# Designing a minibinder for an ArsR family transcriptional regulator

The target is an ArsR family transcriptional regulator from Oceanospirillales.

Target sequence: MNFAEIVTQQQRLLILQMLEQDAAYSHNEGVLQSGLQYMGHAISRDALRASMDWLSDVALITVSEMPGVGKIAKITARGLDVARGLTTVTGVARPQPGA

Starting binder sequence: METESEKVYKKRLRQLNRFIREAKREVKENGGDPASLRLLKVWKKAKRTHIRLWKQFLADQAAAAQ

Computed backbone of the complex, before any changes:
Amino acid sequence: MNFAEIVTQQQRLLILQMLEQDAAYSHNEGVLQSGLQYMGHAISRDALRASMDWLSDVALITVSEMPGVGKIAKITARGLDVARGLTTVTGVARPQPGA
Amino acid sequence: METESEKVYKKRLRQLNRFIREAKREVKENGGDPASLRLLKVWKKAKRTHIRLWKQFLADQAAAAQ
Repeated sequence: MNFAEIVTQQQRLLILQMLEQDAAYSHNEGVLQSGLQYMGHAISRDALRASMDWLSDVALITVSEMPGVGKIAKITARGLDVARGLTTVTGVARPQPGA
Repeated sequence: METESEKVYKKRLRQLNRFIREAKREVKENGGDPASLRLLKVWKKAKRTHIRLWKQFLADQAAAAQ
């Protein structure tokens, strides 16, 4: 594909990894956006929401909405396998060894 | 002529270089504070990853042209 898609696929992996590392396996969209920025991926809220919708469409997360908070992502069992590198999904980058 | 992919790569590479420069300045101002050093390491890793992904993209493009 093009390089912009490669960067998007990396961002999708990072979202799954942030959710996997959380004790409740969930984050709201603000936390996810801030976490990506901290890891060198400054993206718009619209781009983040597009990635969340994409991940939900392929059943790697579920998305709900809470008034006053916004969208909340919770990782699924398959999403955990992808975050840990135990399986692969087209459209999500593979975890690198030693990272 | 620069492709769209090259523009995307170079734009983010410039952002990462700026972040690294700013993080290095913060380390100096804070006397090597552990939090500042960890942030610098995060940005340097992000830059290494970005360059690796670009090199793989170029390799994949070359293979597809065969």

Nothing here is measured in a lab: every structure and every mutation's effect is a computer prediction.

## 1. Binder position 12

Arg12, in the binder's first helix, hydrogen-bonds to the backbone of target Gly40 and to target His41, which it also rests against. What happens with histidine in place of Arg12?

Result: The candidate is predicted to bind far worse, and the starting design remains the parent sequence. No reliable bound arrangement emerges. Histidine is shorter and usually uncharged, so it probably cannot reproduce arginine's bonds to this target loop.

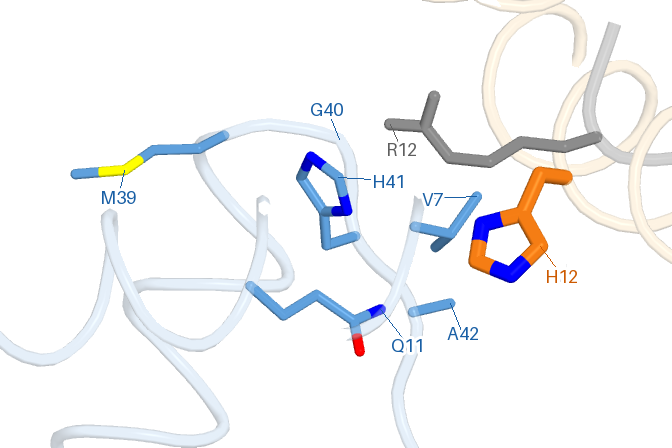
Histidine in place of Arg12 near target Gly40 and His41, with the old side chain gray, the new one orange and target residues blue. Only one of the repeated predictions is pictured each time, with dashes for its possible hydrogen bonds; the description keeps to bonds found in a majority of the models.

## 2. Binder position 39

Leu39, in the second helix, lies against target Tyr38. How does arginine in place of Leu39 fare?

Result: The mutation is predicted to be helpful and joins the parent sequence. Arg39 touches the same tyrosine, so the contacts do not explain the gain. Arginine may suit an aromatic ring with a polar edge because it combines a hydrocarbon stem with a charged tip.

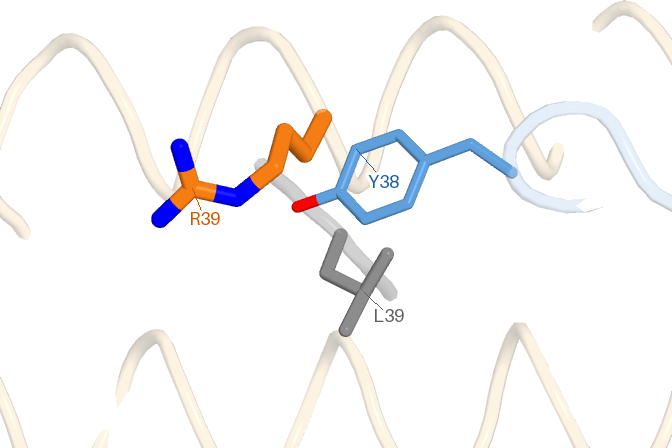
Arginine in place of Leu39, beside target Tyr38.

## 3. Binder position 46

Ala46, in the second helix, only grazes target Met39. What is the effect of valine in place of Ala46?

Result: This candidate is a poorer predicted binder and is set aside. Val46 does pack against the methionine, but an added contact need not be a gain. Its branched side chain may crowd the site, and valine suits a helix less well than alanine.

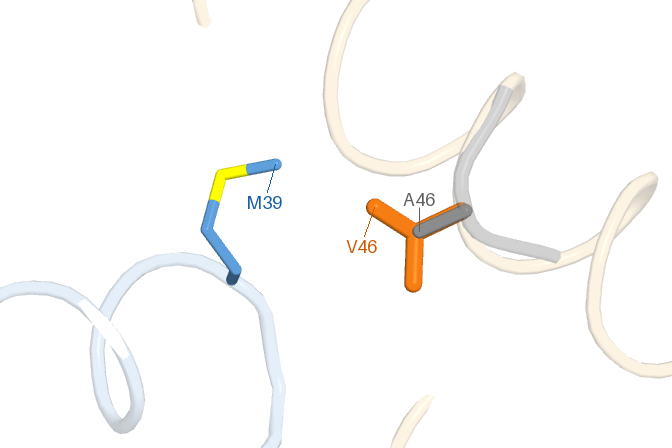
Valine in place of Ala46, beside target Met39.

## 4. Binder position 5

Ser5, early in the first helix, hydrogen-bonds to the backbone of target Phe3. What follows from aspartate in place of Ser5?

Result: The mutation is expected to enhance affinity and is carried forward. Asp5 keeps the bond and adds packing against target Asn2 and Phe3, although binder Arg39 loses its contact with target Tyr38. Phe3 begins a target helix, where exposed backbone NH groups plausibly welcome a negatively charged acceptor.

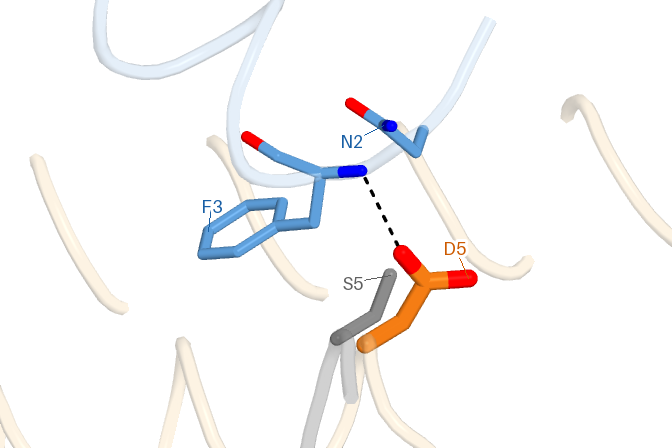
Aspartate in place of Ser5, with target Asn2 and Phe3.

## 5. Binder position 5

Asp5 now touches target Asn2 and Phe3 and bonds to the latter's backbone. How does leucine in place of Asp5 compare?

Result: Predicted binding is far worse, so Asp5 stays. The candidate cannot be placed on the target with confidence. Leucine is similar in size but, unlike serine and aspartate, has no side-chain oxygen, which suggests that hydrogen bonding matters here.

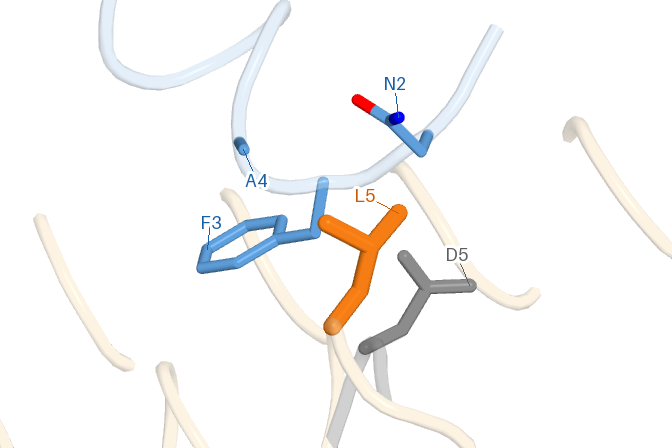
Leucine in place of Asp5, overlaid on the earlier design's pose, with target Asn2, Phe3 and Ala4.

## 6. Binder position 15

Gln15, in the first helix, has no consistent contact with the target. What does phenylalanine in place of Gln15 do?

Result: The mutation is predicted to be harmless but no real help, and is not kept. Phe15 meets target Ala42. Elsewhere, binder Leu16 packs against target Gly40, and binder Arg39 and Trp43 against target Tyr38. Why these additions bring no gain is unclear.

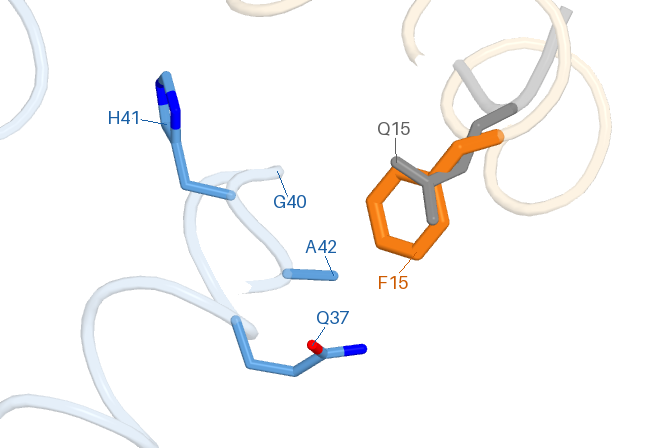
Phenylalanine in place of Gln15, with target Gln37, Gly40, His41 and Ala42.

## 7. Binder positions 9, 16 and 53

In the first helix, Tyr9 rests on target Phe3 and Leu16 brushes target Gly40. In the second, Leu53 touches target Phe3, Ile6 and Gln10. What happens with phenylalanine in place of Tyr9, isoleucine in place of Leu16 and serine in place of Leu53?

Result: The combination is computed to be favorable, and all three mutations enter the parent sequence. Phe9 and Ile16 touch what their predecessors did. Ser53 gives up target Ile6, stays against Phe3 and hydrogen-bonds to Gln10, whose amide may prefer a polar partner.

Elsewhere, binder Gln15 gains a bond to the backbone of target Ala42, binder Phe19 settles against target Gln37 and Ala42, and binder Val42 leaves target Tyr38. No single mutation can be given the credit.

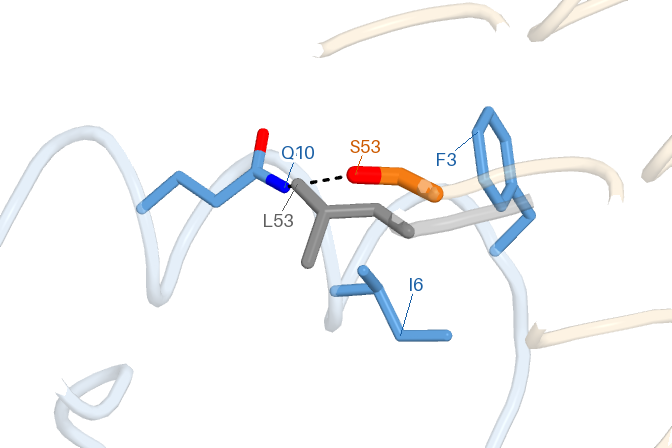
Serine in place of Leu53, with target Phe3, Ile6 and Gln10.

## 8. Binder position 12

Arg12 still bonds to target Gly40 and His41, and packs against target Val7 and His41. How does histidine in place of Arg12 fare in this parent sequence?

Result: The candidate is a far poorer predicted binder and is dropped. His12 keeps only the Val7 contact, and binder Gln15 loses its bond to target Ala42. This parent sequence seems to rely on those bonds to the target loop.

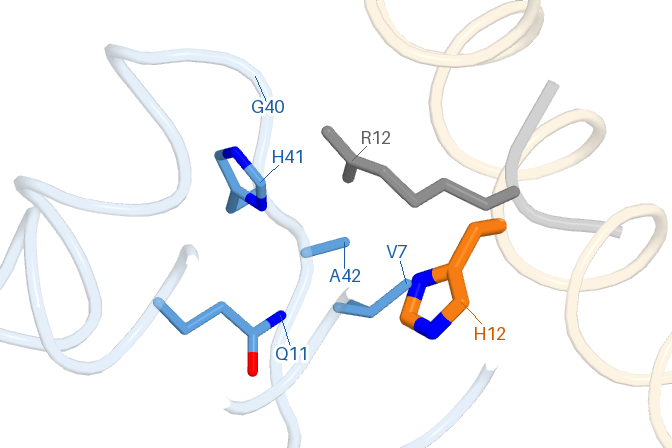
Histidine in place of Arg12, with target Val7, Gly40, His41 and Ala42.

## 9. Binder position 19

Phe19, in the first helix, lies against target Gln37 and Ala42. What is the effect of methionine in place of Phe19?

Result: The mutation is expected to reduce affinity, so Phe19 stays. Met19 finds no lasting contact, binder Gln15 loses its bond to target Ala42, and binder Trp43 parts from target Gln37. A broad, rigid ring probably covers this patch better than a flexible chain.

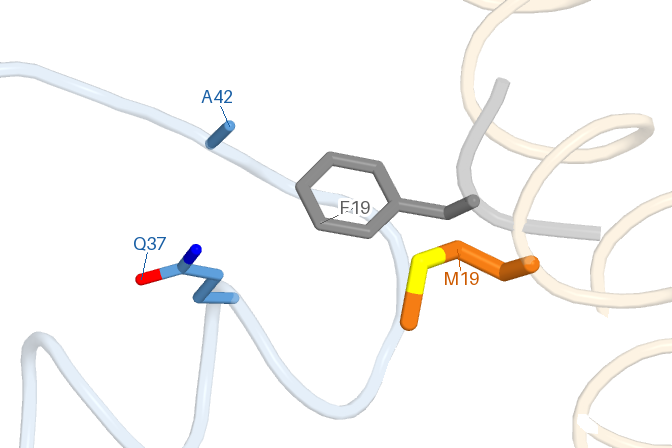
Methionine in place of Phe19, with target Gln37 and Ala42.

## 10. Binder position 15

Gln15 touches target Ala42 and hydrogen-bonds to its backbone. What follows from glutamate in place of Gln15?

Result: This mutation is predicted to be harmful and is not adopted. Glu15 merely skims Ala42, and binder Phe19 loses target Gln37. Glutamate has nearly the same shape but is charged and cannot donate a hydrogen bond, which may explain the missing backbone link.

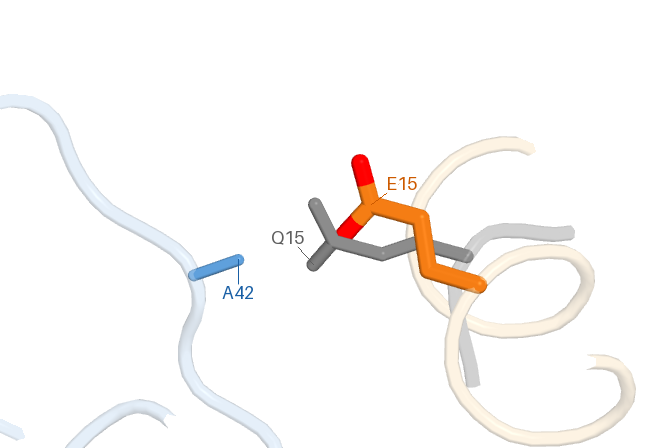
Glutamate in place of Gln15, beside target Ala42.

## 11. Binder positions 12, 19 and 46

Arg12 bonds to target Gly40 and His41, Phe19 covers target Gln37 and Ala42, and Ala46 brushes target Met39 and Gly40. What happens with histidine in place of Arg12, methionine in place of Phe19 and glycine in place of Ala46?

Result: The set is computed to be strongly unfavorable, and the parent sequence stands. His12 touches only target Val7, Met19 grazes target Gln37, and Gly46 has no regular partner. Binder Trp43 gains target Tyr38 and Met39, while binder Ser53 loses target Phe3. The first two mutations are each predicted to be harmful alone, so glycine's share is unknown.

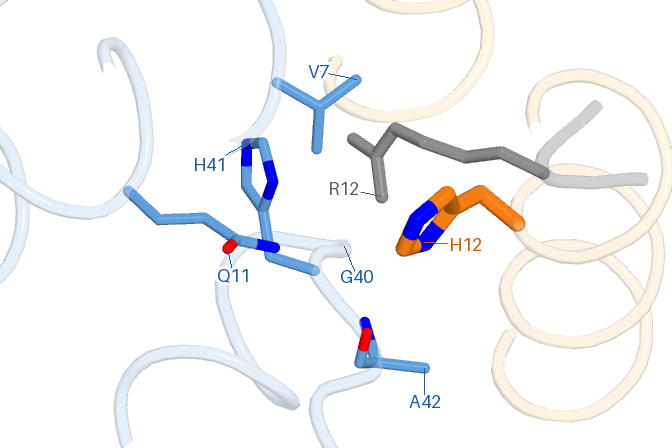
Histidine in place of Arg12, with target Val7, Gly40, His41 and Ala42.

## 12. Binder position 12

Arg12 reaches target Val7, Gly40 and His41. How does valine in place of Arg12 compare?

Result: The candidate is predicted to bind much worse and is discarded. Val12 makes no sustained contact, and the bond from binder Gln15 to target Ala42 disappears. Valine appears too short to reach the target, and its side chain cannot hydrogen-bond.

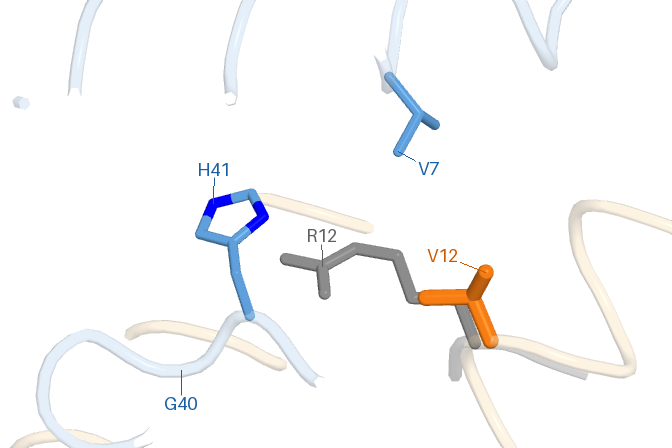
Valine in place of Arg12, with target Val7, Gly40 and His41.

## 13. Binder position 15

Gln15 both packs against target Ala42 and bonds to its backbone. What does arginine in place of Gln15 do?

Result: Predicted binding is worse, so Gln15 remains. Arg15 keeps the packing but not the bond. With both charged replacements faring poorly, glutamine's length and neutral amide seem a better match in this parent sequence.

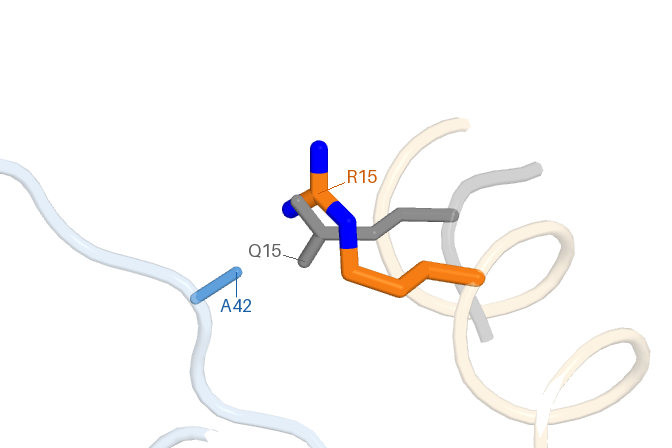
Arginine in place of Gln15, beside target Ala42.

## 14. Binder positions 12, 15 and 53

Arg12 bonds to target Gly40 and His41, Gln15 to target Ala42, and Ser53 to target Gln10 while touching target Phe3. What follows from histidine in place of Arg12, glutamate in place of Gln15 and leucine in place of Ser53?

Result: Together they are expected to reduce affinity sharply, and none is kept. His12 and Glu15 have no stable contacts, Leu53 touches only target Phe3, and binder Phe19 loses target Gln37 and Ala42. Losing hydrogen bonds at all three positions is a likely cause, but leucine's own effect cannot be separated out.

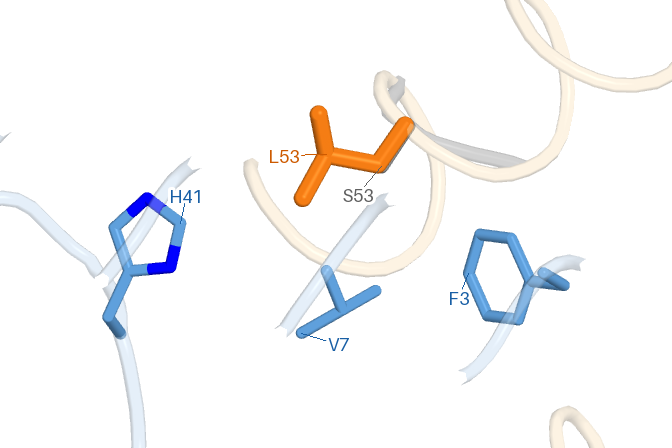
Leucine in place of Ser53, with the old binder overlaid on the new pose and target Phe3, Val7 and His41 shown.

## 15. Binder positions 12, 38 and 43

Arg12 bonds to target Gly40 and His41. In the second helix, Arg38 has no consistent target contact, and Trp43 rests against target Gln37 and Gly40. What happens with histidine in place of Arg12, lysine in place of Arg38 and leucine in place of Trp43?

Result: This candidate is a better predicted binder and becomes the parent sequence. His12 again touches only target Val7, and binder Gln15 loses its bond to target Ala42. Lys38 grazes target Tyr38, and Leu43 lightly touches the target from Gln37 to Gly40. Binder Arg39 now bonds to the backbone of target Gln37, binder Phe19 gains target Gly40, and binder Val42 regains target Tyr38.

Removing the bulky tryptophan may let the second helix settle closer and offset the lost bonds, though neither Leu43 nor Lys38 is tested alone. Histidine's effect evidently has to be judged together with its accompanying mutations.

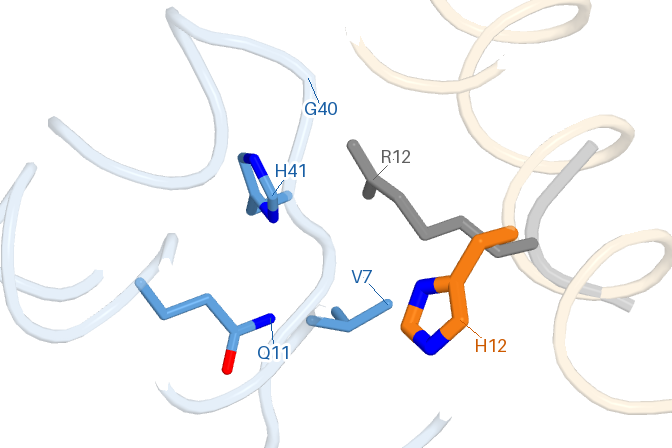
Histidine in place of Arg12, with target Val7, Gln11, Gly40 and His41.

## 16. Binder position 49

Thr49, within the second helix, lightly touches target Gln10 and Gln96. How does proline in place of Thr49 fare?

Result: The mutation is predicted to be very harmful, so Thr49 stays. Pro49 has no steady partner, but such faint lost contacts hardly explain the drop. Proline lacks a backbone NH and probably distorts the helix that carries several contact residues.

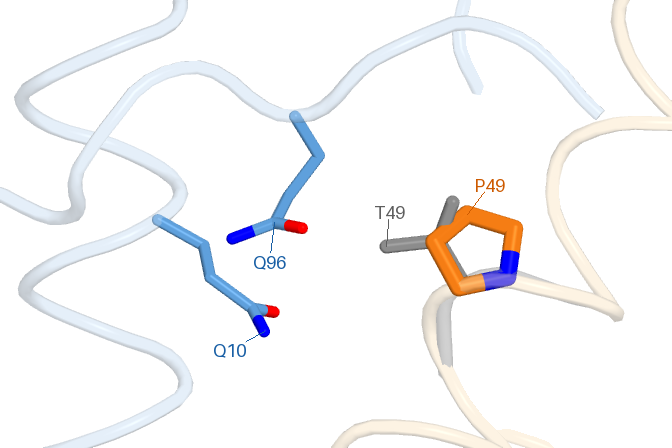
Proline in place of Thr49, with target Gln10 and Gln96.

## What this target wants from a binder

Candidate 15 is the best overall. It is predicted to bind far better than the starting design, and its interface is modelled with confidence. It carries the mutations to Asp5, Phe9, His12, Ile16, Lys38, Arg39, Leu43 and Ser53.

Final binder sequence: METEDEKVFKKHLRQINRFIREAKREVKENGGDPASLKRLKVLKKAKRTHIRSWKQFLADQAAAAQ

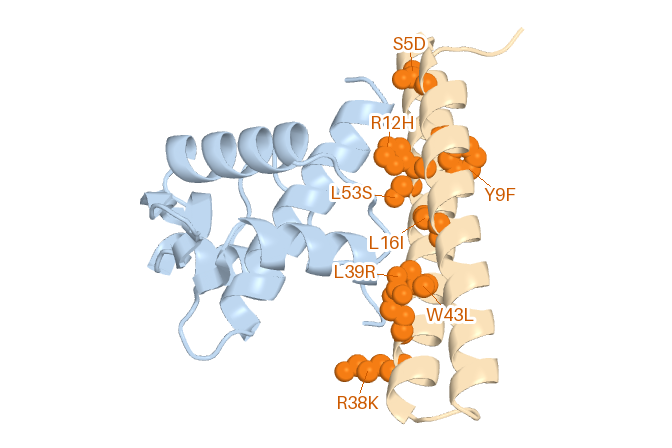
The final complex, with the target pale blue, the binder pale orange and side chains that differ from the start as orange spheres.

The predictions favor enclosing target Phe3 with largely nonpolar and aromatic side chains, here binder Val8, Phe9, His50, Trp54 and Phe57. At the rim, they favor a small hydrogen-bond acceptor at binder position 5, with aspartate ahead of serine. Binder Ser53 offers target Gln10 a polar partner, though its own benefit is unproven.

Along target Gln37 to Ala42, they favor an aromatic ring at binder position 19 and arginine at 39, which in the final design bonds to the backbone of target Gln37 and Tyr38. Binder Val42 adds nonpolar packing against target Tyr38 and Met39. Position 12 depends on context: arginine is preferred while Arg38 and Trp43 are present, and histidine is part of a predicted gain only alongside Lys38 and Leu43.

In the binder backgrounds tried, the predictions argue against leucine at 5, valine at 12 or 46, glutamate or arginine at 15, methionine at 19 and proline at 49.